# Nanobody variants against a bacterial VOC family protein

Target, a VOC family protein from bacteria: MSETSVPQGFNTVMPYLILDGAAAEIEFLKKVLGASINELVEMEGGKVRHAELHIGNSMVMLADSREDLPARPTMMYVYVVDVDETYSRAMAAGAVSEREPSDEFYGDRTAGLRTASGMQWYIATHTGRTW

Starting nanobody (VHH), numbered sequentially along the chain: QVQLQESGGGLVQAGGSLRLSCAASGTIFNIVAMGWYRQAPGKERELVAGITFGGRTGYADSVKGRFTISRDNAKNTVYLQMNSLKPEDTAVYYCAVQTLEKWLKTNAFNYWGQGTQVTVSS

Predicted starting complex, target first:
Amino acid sequence: MSETSVPQGFNTVMPYLILDGAAAEIEFLKKVLGASINELVEMEGGKVRHAELHIGNSMVMLADSREDLPARPTMMYVYVVDVDETYSRAMAAGAVSEREPSDEFYGDRTAGLRTASGMQWYIATHTGRTW
Amino acid sequence: QVQLQESGGGLVQAGGSLRLSCAASGTIFNIVAMGWYRQAPGKERELVAGITFGGRTGYADSVKGRFTISRDNAKNTVYLQMNSLKPEDTAVYYCAVQTLEKWLKTNAFNYWGQGTQVTVSS
């Protein structure tokens, strides 16, 4: 039985990230968060007109900014299998550390990083350890 | 700047109960978590219990099952219900808050109350 109101592989809510350097962000997301491309439409200069990426059970969309649509980087909180490994991959891929991995009192282990687009990616693994 | 007003400490017999309260005021709209730390003589300050604005909680192993943290967001107040108190619970208890901007850079709490003494007699 299909979900007629939400297309297969899409989510009820999907971020649309308008960035300077969307193509580089896509490569970062592929390398670090295991993103896979569902749709990619380019425009002049290797810029991204529209992209759709699967990350885990979710979908995010991206596009490069343009005159009438300014870049609006934001913060995303992302659950991953292993925050320490993901953080290491992020650093190797050139992201800037906002915060090294550490345990939260509410059962997550979290880290924060920032990419060249200005996006902040906070990554977490739910460990169940309350400290 | 956040100001924290603690109350509810005191002297109690072992096995007894106390309820601590902490009201936050000032620039409170940035608070994402509140919690209680304690420091006994000769010991390092330790996180006892924390609660996020969304209601997720965590407890130190030494107090699980005996202490309950709760909050009233309308009053910007956090409570610590302390049951089955032991002499080992004797300490100064500090209310603490964590703001979003601090959490983004470190997971440390960044505003602290003056502390309230809890003394559990055997």
């Amino acid at each position: 039985m299909s979900e007629t109101s939400v297309p297969q592989g899409f989510n009820t809510v999907m971020p649309y990230l308008i960035l300077d350097g969307a193509a580089a962000e896509i490569e970062f997301l592929k390398k670090v968060l295991g993103a896979s491309i569902n749709e990619l439409v380019e425009m002049e200069g290797g810029k991204v007109r529209h992209a759709e990426l699967h990350i885990g059970n979710s979908m995010v969309m991206l596009a490069d900014s343009r005159e009438d649509l300014p870049a609006r980087p934001t913060m995303m909180y992302v659950y991953v299998v292993d925050v320490d490994e993901t953080y290491s991959r992020a650093m190797a891929a050139g992201a800037v550390s906002e915060r090294e991995p550490s345990d939260e009192f509410y059962g997550d282990r979290t880290a924060g990083l920032r990419t060249a687009s200005g996006m902040q990616w906070y990554i977490a693994t739910h460990t169940g350890r309350t400290w | 700047q956040v100001q924290l007003q603690e109350s509810g400490g005191g002297l109690v017999q072992a096995g007894g109960s106390l309820r601590l309260s902490c009201a936050a005021s000032g620039t409170i709209f940035n608070i994402v978590a509140m919690g209680w730390y304690r420091q006994a003589p000769g010991k390092e300050r330790e996180l006892v219990a924390g609660i996020t604005f969304g209601g997720r909680t965590g407890y130190a192993d030494s107090v699980k099952g005996r202490f309950t943290i709760s909050r009233d967001n309308a009053k910007n107040t956090v409570y610590l219900q302390m049951n089955s108190l032991k002499p080992e619970d004797t300490a100064v208890y500090y209310c603490a808050v964590q703001t979003l901007e601090k959490w983004l850079k470190t997971n440390a709490f960044n505003y602290w109350g003056q502390g309230t003494q809890v003394t559990v007699s055997s």

All structures and binding effects described here were predicted by computation, not measured in a laboratory.

## p.Arg56Gln and p.Gly58Ser

With p.Arg56Gln and p.Gly58Ser in CDR2, the variant ranked far worse than the parent sequence, at this stage the starting nanobody. The binder's Arg56 had formed a salt bridge with target Asp108, rested against target Tyr106 and hydrogen-bonded to that tyrosine's backbone. Binder Gly58 had only grazed target Phe105 and Thr130.

The variant could not be placed reliably on the target. Glutamine is shorter than arginine and uncharged, so losing the salt bridge was a plausible cause, although the serine may also have crowded the space left by glycine. Neither edit was kept.

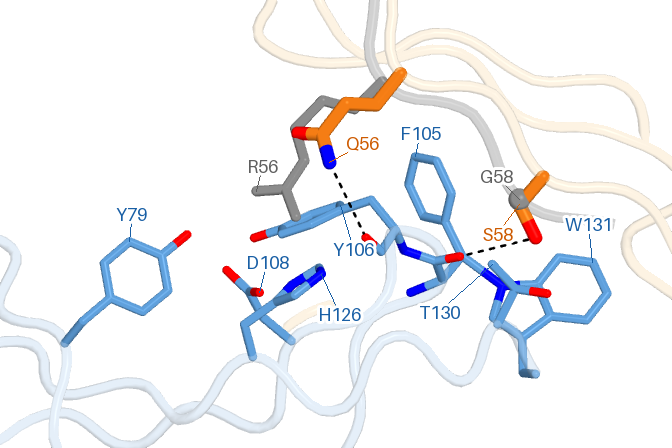
Close-up of p.Arg56Gln and p.Gly58Ser near target Phe105, Tyr106, Asp108 and Thr130, with old side chains in gray, new ones in orange and target residues in blue. Only one of the repeated predictions is pictured each time, with dashes for its possible hydrogen bonds; the text follows the consensus of the predictions, so the two can differ.

## p.Asn107Asp

The CDR3 edit p.Asn107Asp made the modelled interaction far weaker and was dropped. Binder Asn107 had hydrogen-bonded to target Ser102 and to the backbone of target Asp103; with aspartate, no dependable binding arrangement emerged. The two side chains are similar in shape, but aspartate lacks the amide hydrogen-bond donor and carries a negative charge. That charge was probably unwelcome beside the target's acidic Asp103 and Glu104.

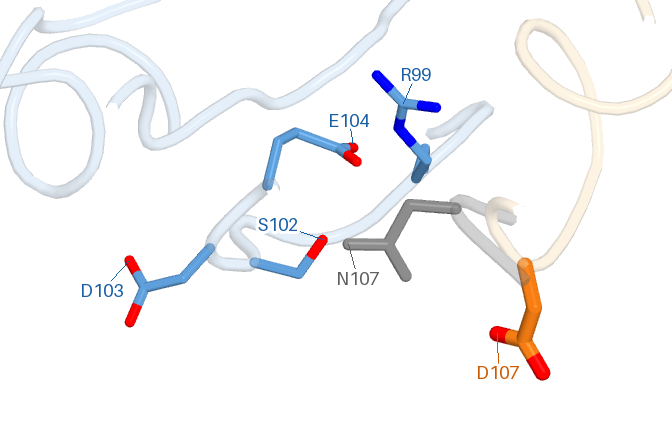
The binder's p.Asn107Asp edit with target Arg99, Ser102, Asp103 and Glu104.

## p.Ile51Val and p.Leu104Val

Combining p.Ile51Val in CDR2 with p.Leu104Val in CDR3 gave a much worse ranking. Binder Ile51 had been marginal to the interface, just brushing target Phe105. Binder Leu104 had lain against target Met75 and Tyr122 while its backbone hydrogen-bonded to that tyrosine.

The variant's position on the target was uncertain. Valine, short and branched close to the backbone, may have failed to reach the surface that leucine covered, but Ile51 could also have been supporting the shape of CDR2. The parent sequence stayed unchanged.

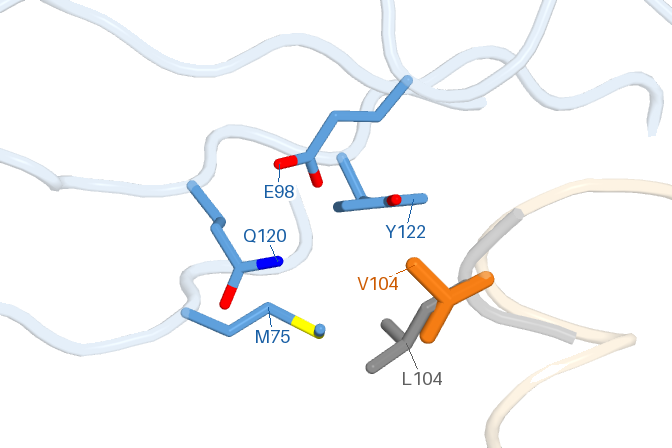
The binder's p.Leu104Val edit with target Met75, Glu98, Gln120 and Tyr122.

## p.Thr106Asp

After p.Thr106Asp in CDR3, the modelled interaction was essentially unchanged. The binder's threonine had made only slight contact with target Arg99, and the aspartate did likewise, forming no salt bridge despite the opposite charges. Elsewhere, the backbone of binder framework residue Leu47 gained a hydrogen bond to target Trp131, with no evident benefit. Position 106 seemed peripheral enough to tolerate an acid, but the edit was not adopted.

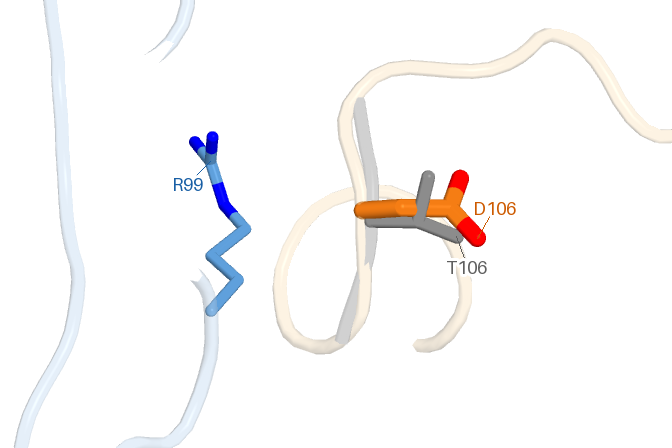
The binder's p.Thr106Asp edit beside target Arg99.

## p.Thr57Phe and p.Thr106Trp

The variant carrying p.Thr57Phe in CDR2 and p.Thr106Trp in CDR3 ranked far below the parent sequence. Both binder threonines had sat at the fringe of the interface, Thr57 near target Phe105, Tyr106 and Thr130, and Thr106 near target Arg99. With aromatic rings in their place, the prediction yielded no trustworthy complex. Either bulky residue might have obstructed the approach or reshaped its loop, and both were discarded.

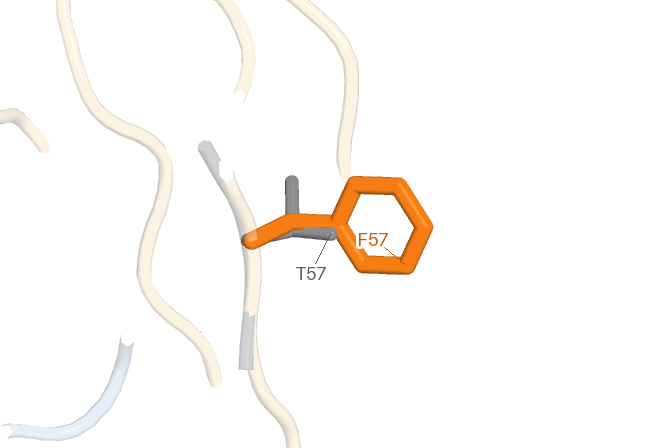
The binder's p.Thr57Phe edit, with no target residue near enough to be drawn.

## p.Leu104Glu

On its own, p.Leu104Glu in CDR3 weakened the modelled interaction severely. Binder Leu104 had supplied nonpolar contact with target Met75 and Tyr122, plus a backbone hydrogen bond to the latter, whereas the glutamate variant had no well-defined placement. A carboxylate is costly to remove from water and press against methionine and an aromatic ring, and nearby target Glu98 may have repelled it. Leucine remained in the parent sequence.

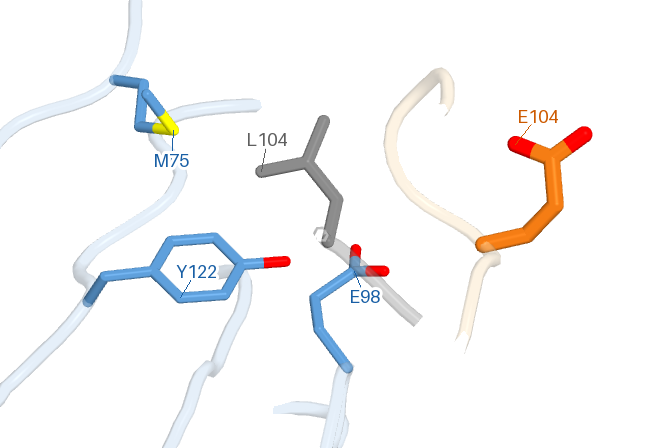
The binder's p.Leu104Glu edit with target Met75, Glu98 and Tyr122, the variant being superimposed on the earlier design's pose.

## p.Ala33Ile

The p.Ala33Ile variant, edited in CDR1, ranked worse and was set aside. Isoleucine touched target Phe105 as alanine had, but the binder's Phe109 lost its contact with the same ring, and binder Trp103 no longer leaned against target Glu104. The bulky, branched side chain may have disturbed the fit around the target's phenylalanine, costing more than its extra hydrophobic surface could return.

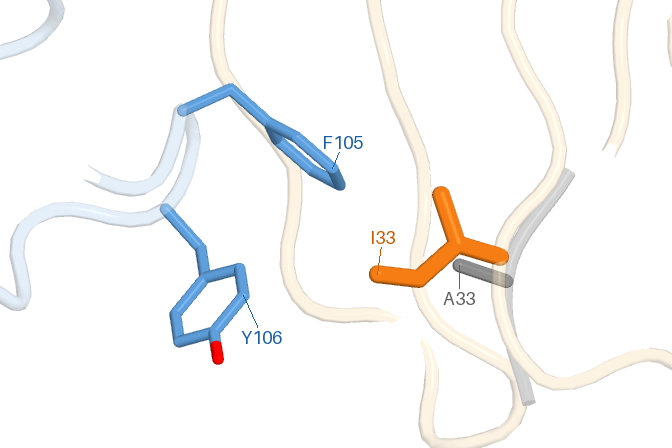
The binder's p.Ala33Ile edit with target Phe105 and Tyr106.

## p.Lys102Ala and p.Thr106Ser

Two CDR3 edits, p.Lys102Ala and p.Thr106Ser, left the ranking about where it was. Binder residue 102 had no persistent target contact as lysine or alanine, and binder Ser106 only skimmed target Arg99, as threonine had.

Nearby, binder Asn107 gained contact with target Arg99 and a hydrogen bond to target Glu104, while binder Trp103 lost its side-chain contact with that arginine. These shifts may have offset one another. The variant did not replace the parent sequence.

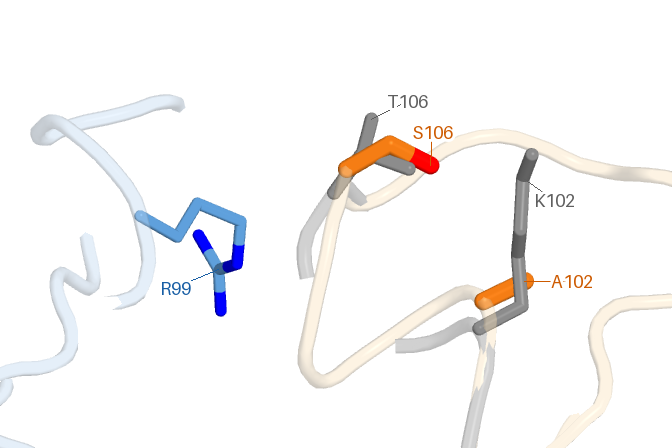
The binder's p.Thr106Ser and p.Lys102Ala edits, shown with target Arg99.

## p.Tyr59Ile and p.Thr106Ser

Pairing p.Tyr59Ile in CDR2 with p.Thr106Ser in CDR3 made the modelled interaction stronger. Binder Tyr59 had scarcely met target Thr130, but Ile59 hydrogen-bonded to it through the backbone. Binder Ser106 likewise turned a glancing contact with target Arg99 into a backbone hydrogen bond. Binder Trp103 gained a hydrogen bond to target Tyr106 but lost packing against target Arg99 and Glu104, and binder Asn107 lost its bond to target Ser102.

Because the new bonds at the edited positions used the backbone, the smaller side chains probably helped indirectly, by letting the loops settle differently. Ser106 had brought no gain alongside Ala102, which hinted at a role for Ile59, but neither was tested alone. Both entered the parent sequence.

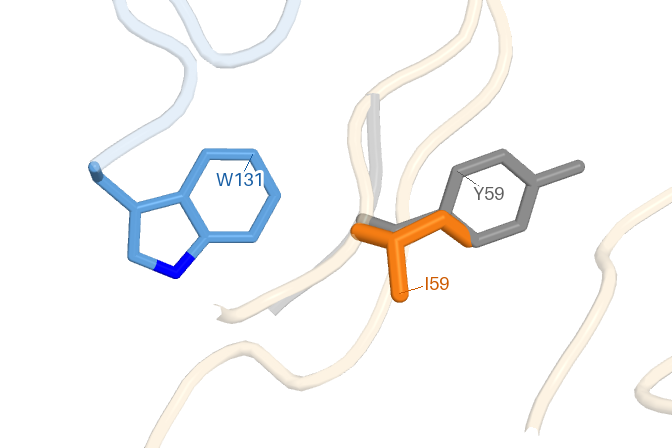
The binder's p.Tyr59Ile edit beside target Trp131.

## p.Leu104Lys

Introducing p.Leu104Lys into CDR3 of the updated parent sequence produced a far worse ranking. The binder's lysine preserved the packing and backbone hydrogen bond with target Tyr122 but lost leucine's contact with target Met75.

Binder Trp103 picked up contacts with target Met75 and Arg99 while losing its hydrogen bond to target Tyr106, and binder Lys64 lost a hydrogen bond to target Thr130. These changes suggested that the interface had shifted unfavorably in this sequence context. The edit was not retained from this variant.

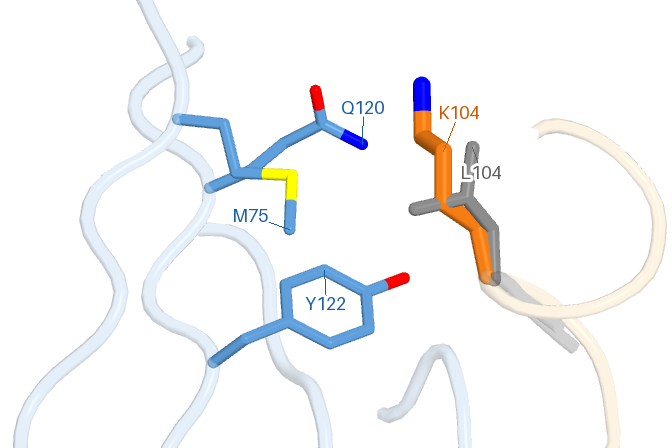
The binder's p.Leu104Lys edit with target Met75, Gln120 and Tyr122.

## p.Ala33Asn and p.Leu104Lys

When p.Ala33Asn in CDR1 accompanied p.Leu104Lys, the variant ranked better than the parent sequence. Binder Asn33 maintained alanine's contact with target Phe105. Binder Lys104 again held target Tyr122 through packing and a backbone hydrogen bond, leaving target Met75 to binder Trp103, and the bond from binder Lys64 to target Thr130 again disappeared. This time, however, binder Trp103 kept its hydrogen bond to target Tyr106.

Asn33 was the only difference from the preceding variant, so it accounted for the reversal in the presence of Lys104. Its compact, flat amide may have fitted beside target Phe105 in a way that isoleucine had not, although the contacts did little to explain so large a swing. Both edits were carried forward.

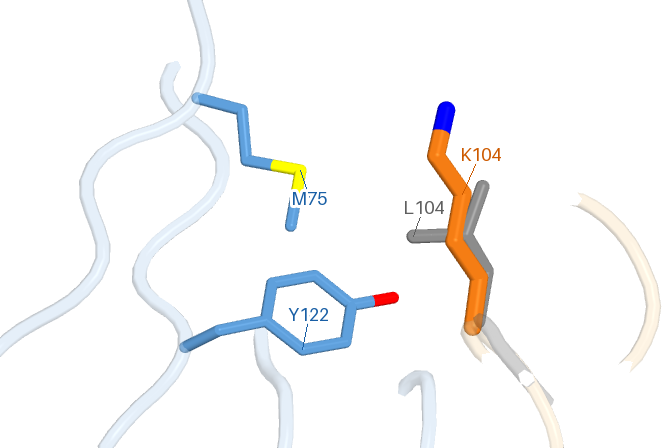
The binder's p.Leu104Lys edit with target Met75 and Tyr122.

## p.Ile51Phe and p.Ser106Ala

The modelled interaction became much weaker with p.Ile51Phe in CDR2 and p.Ser106Ala in CDR3. Binder residue 51 remained in marginal contact with target Phe105. Binder Ser106 had only lightly touched target Arg99 in the current parent sequence, and Ala106 instead sat against target Glu104.

Binder Leu47 gained contact with target Phe105, and binder Asn107 bonded to that residue's backbone. However, binder Trp103 lost its packing against target Tyr77 and its hydrogen bonds to target Glu104 and Tyr106. Loosening this tryptophan probably outweighed the gains, though which edit caused it was unresolved. Neither was kept.

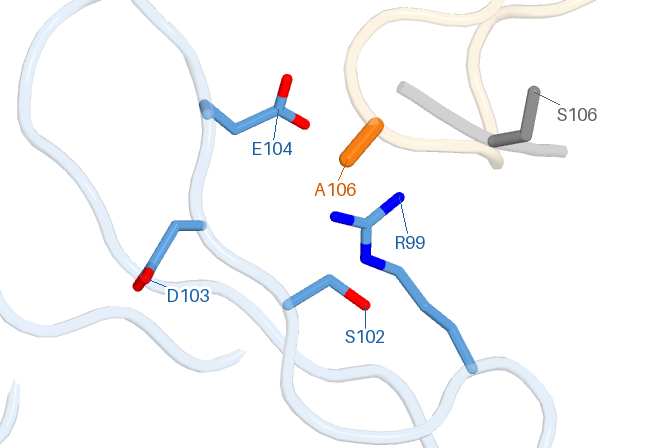
The binder's p.Ser106Ala edit with target Arg99, Ser102, Asp103 and Glu104, the old binder being superimposed on the new pose.

## p.Asn107Ser

With the single CDR3 edit p.Asn107Ser, the modelled interaction grew stronger, and the variant became the parent sequence. Binder Asn107 had hydrogen-bonded to the backbone of target Asp103, whereas serine made only faint contact with target Arg99, Ser102, Asp103 and Glu104. Meanwhile, binder Lys104 gained contact with target Met75.

The asparagine's hydrogen bond was therefore dispensable here. A smaller, neutral residue may have let CDR3 seat more comfortably without introducing the charge that aspartate had brought to this acidic stretch.

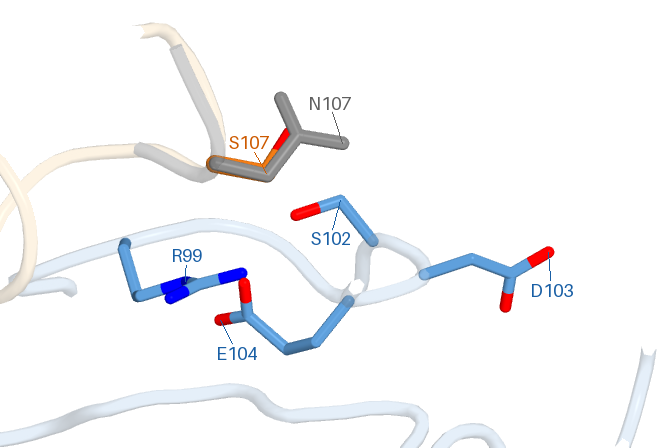
The binder's p.Asn107Ser edit with target Arg99, Ser102, Asp103 and Glu104.

## p.Gly58Asn and p.Trp103Ile

A far worse ranking followed p.Gly58Asn in CDR2 and p.Trp103Ile in CDR3. Binder Gly58 had only grazed target Phe105 and Trp131. Binder Trp103, by contrast, had nestled against target Tyr77 and Tyr122, hydrogen-bonded to target Glu104 and Tyr106, and bonded through its backbone to target Arg99.

No convincing complex was predicted for the variant. Isoleucine offers neither the broad face of an indole ring nor its hydrogen-bond donor, making it the likelier culprit, though Asn58 may have contributed. Both edits were dropped.

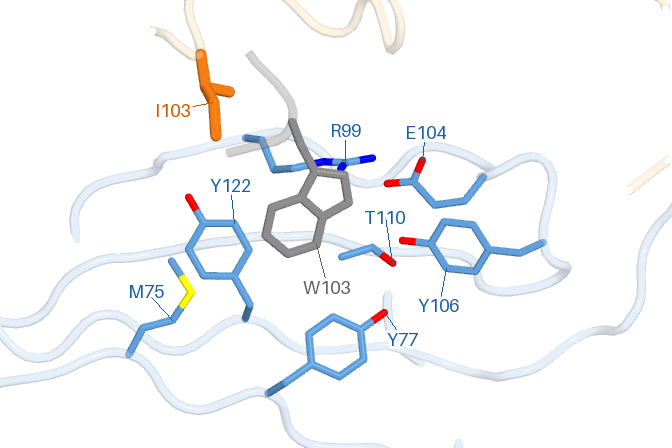
The binder's p.Trp103Ile edit among target Tyr77, Arg99, Glu104, Tyr106 and Tyr122, with the variant superimposed on the earlier design's pose.

## p.Gly50Ile and p.Trp103Ile

Together, p.Gly50Ile in CDR2 and p.Trp103Ile in CDR3 sharply weakened the modelled interaction and were not adopted. Binder Gly50 had been in slight contact with target Phe105, so isoleucine there could have taken up room that the ring needed. The variant also lacked the indole that had engaged the target's tyrosines and Glu104, and its placement was unreliable. The two variants with Ile103 pointed to the tryptophan's importance, but each also replaced a glycine, so neither isolated it.

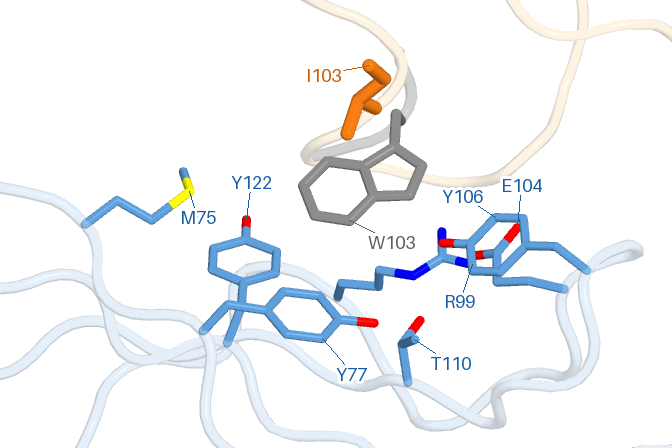
The binder's p.Trp103Ile edit with target Met75, Tyr77, Arg99, Glu104, Tyr106, Thr110 and Tyr122.

## p.Thr52Gln and p.Gly58Thr

The CDR2 pair p.Thr52Gln and p.Gly58Thr ranked much worse, leaving the parent sequence in place. Binder Thr52 had fitted against target Phe105 and Tyr106, with binder Gly58 just skirting target Phe105 and Trp131. The variant settled into no clear arrangement on the target. Glutamine may have been too long and polar for threonine's place against the rings, or a side chain at binder position 58 may have crowded the interface.

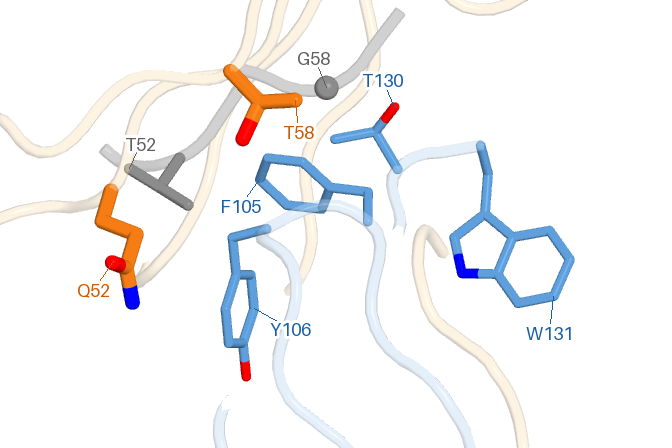
The binder's p.Thr52Gln and p.Gly58Thr edits with target Phe105, Tyr106, Thr130 and Trp131.

## p.Asn30Asp

For p.Asn30Asp in CDR1, the modelled interaction was weaker, and the edit was not kept. Neither asparagine nor aspartate at this binder position had lasting contact with the target, so the contacts did not explain the result. An effect on loop shape or longer-range electrostatics was possible.

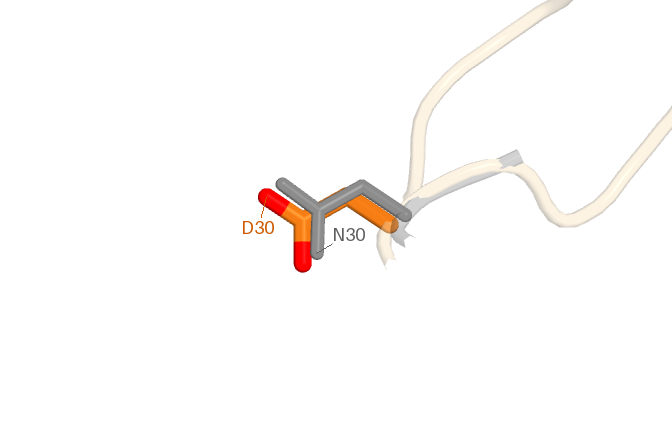
The binder's p.Asn30Asp edit, with no target residue within drawing range.

## The best design and the target's preferences

The best design overall had this sequence: QVQLQESGGGLVQAGGSLRLSCAASGTIFNIVNMGWYRQAPGKERELVAGITFGGRTGIADSVKGRFTISRDNAKNTVYLQMNSLKPEDTAVYYCAVQTLEKWKKSSAFNYWGQGTQVTVSS

It carried p.Ala33Asn, p.Tyr59Ile, p.Leu104Lys, p.Thr106Ser and p.Asn107Ser. It ranked far better than the starting nanobody, and its interface was predicted with confidence.

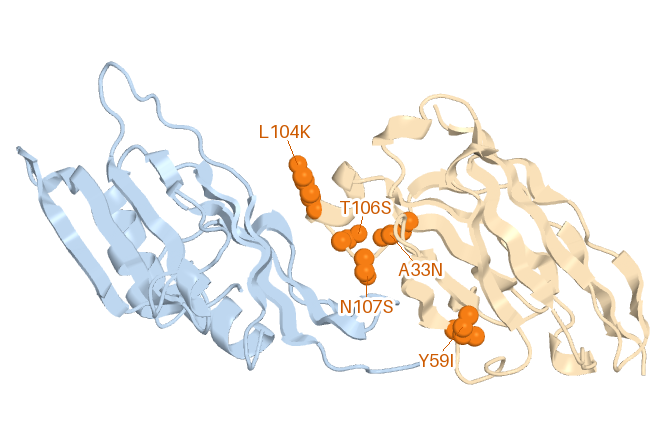
The whole final complex, with the target in pale blue, the binder in pale orange and side chains that differ from the start as orange spheres.

On the target's strands, the predictions favored tryptophan at binder position 103, lying against target Tyr77 and Tyr122 and hydrogen-bonding to target Arg99, Glu104 and Tyr106. Binder position 104 suited a side chain with enough nonpolar length to reach target Met75 and Tyr122. Leucine served, while lysine was favored only in the company of Asn33.

Around target Phe105 and Tyr106, the predictions favored compact binder residues, Asn33 and Thr52, together with Phe109 against the target's phenylalanine and Arg56 bridging to target Asp108. The binder's framework also contributed: Leu47, Ala60 and Asp61 met target Trp131, and Asp61 hydrogen-bonded to target Thr130. At the margins, small, neutral Ser107 was preferred in the binder, as was the combination of Ile59 and Ser106.

The predictions argued against acids at binder positions 30, 104 and 107, and against isoleucine at 33. They also discouraged enlarging binder Gly50 or Gly58, adding aromatic bulk at 51, 57 or 106, and replacing Thr52, Arg56 or Trp103, although that evidence came entirely from paired edits.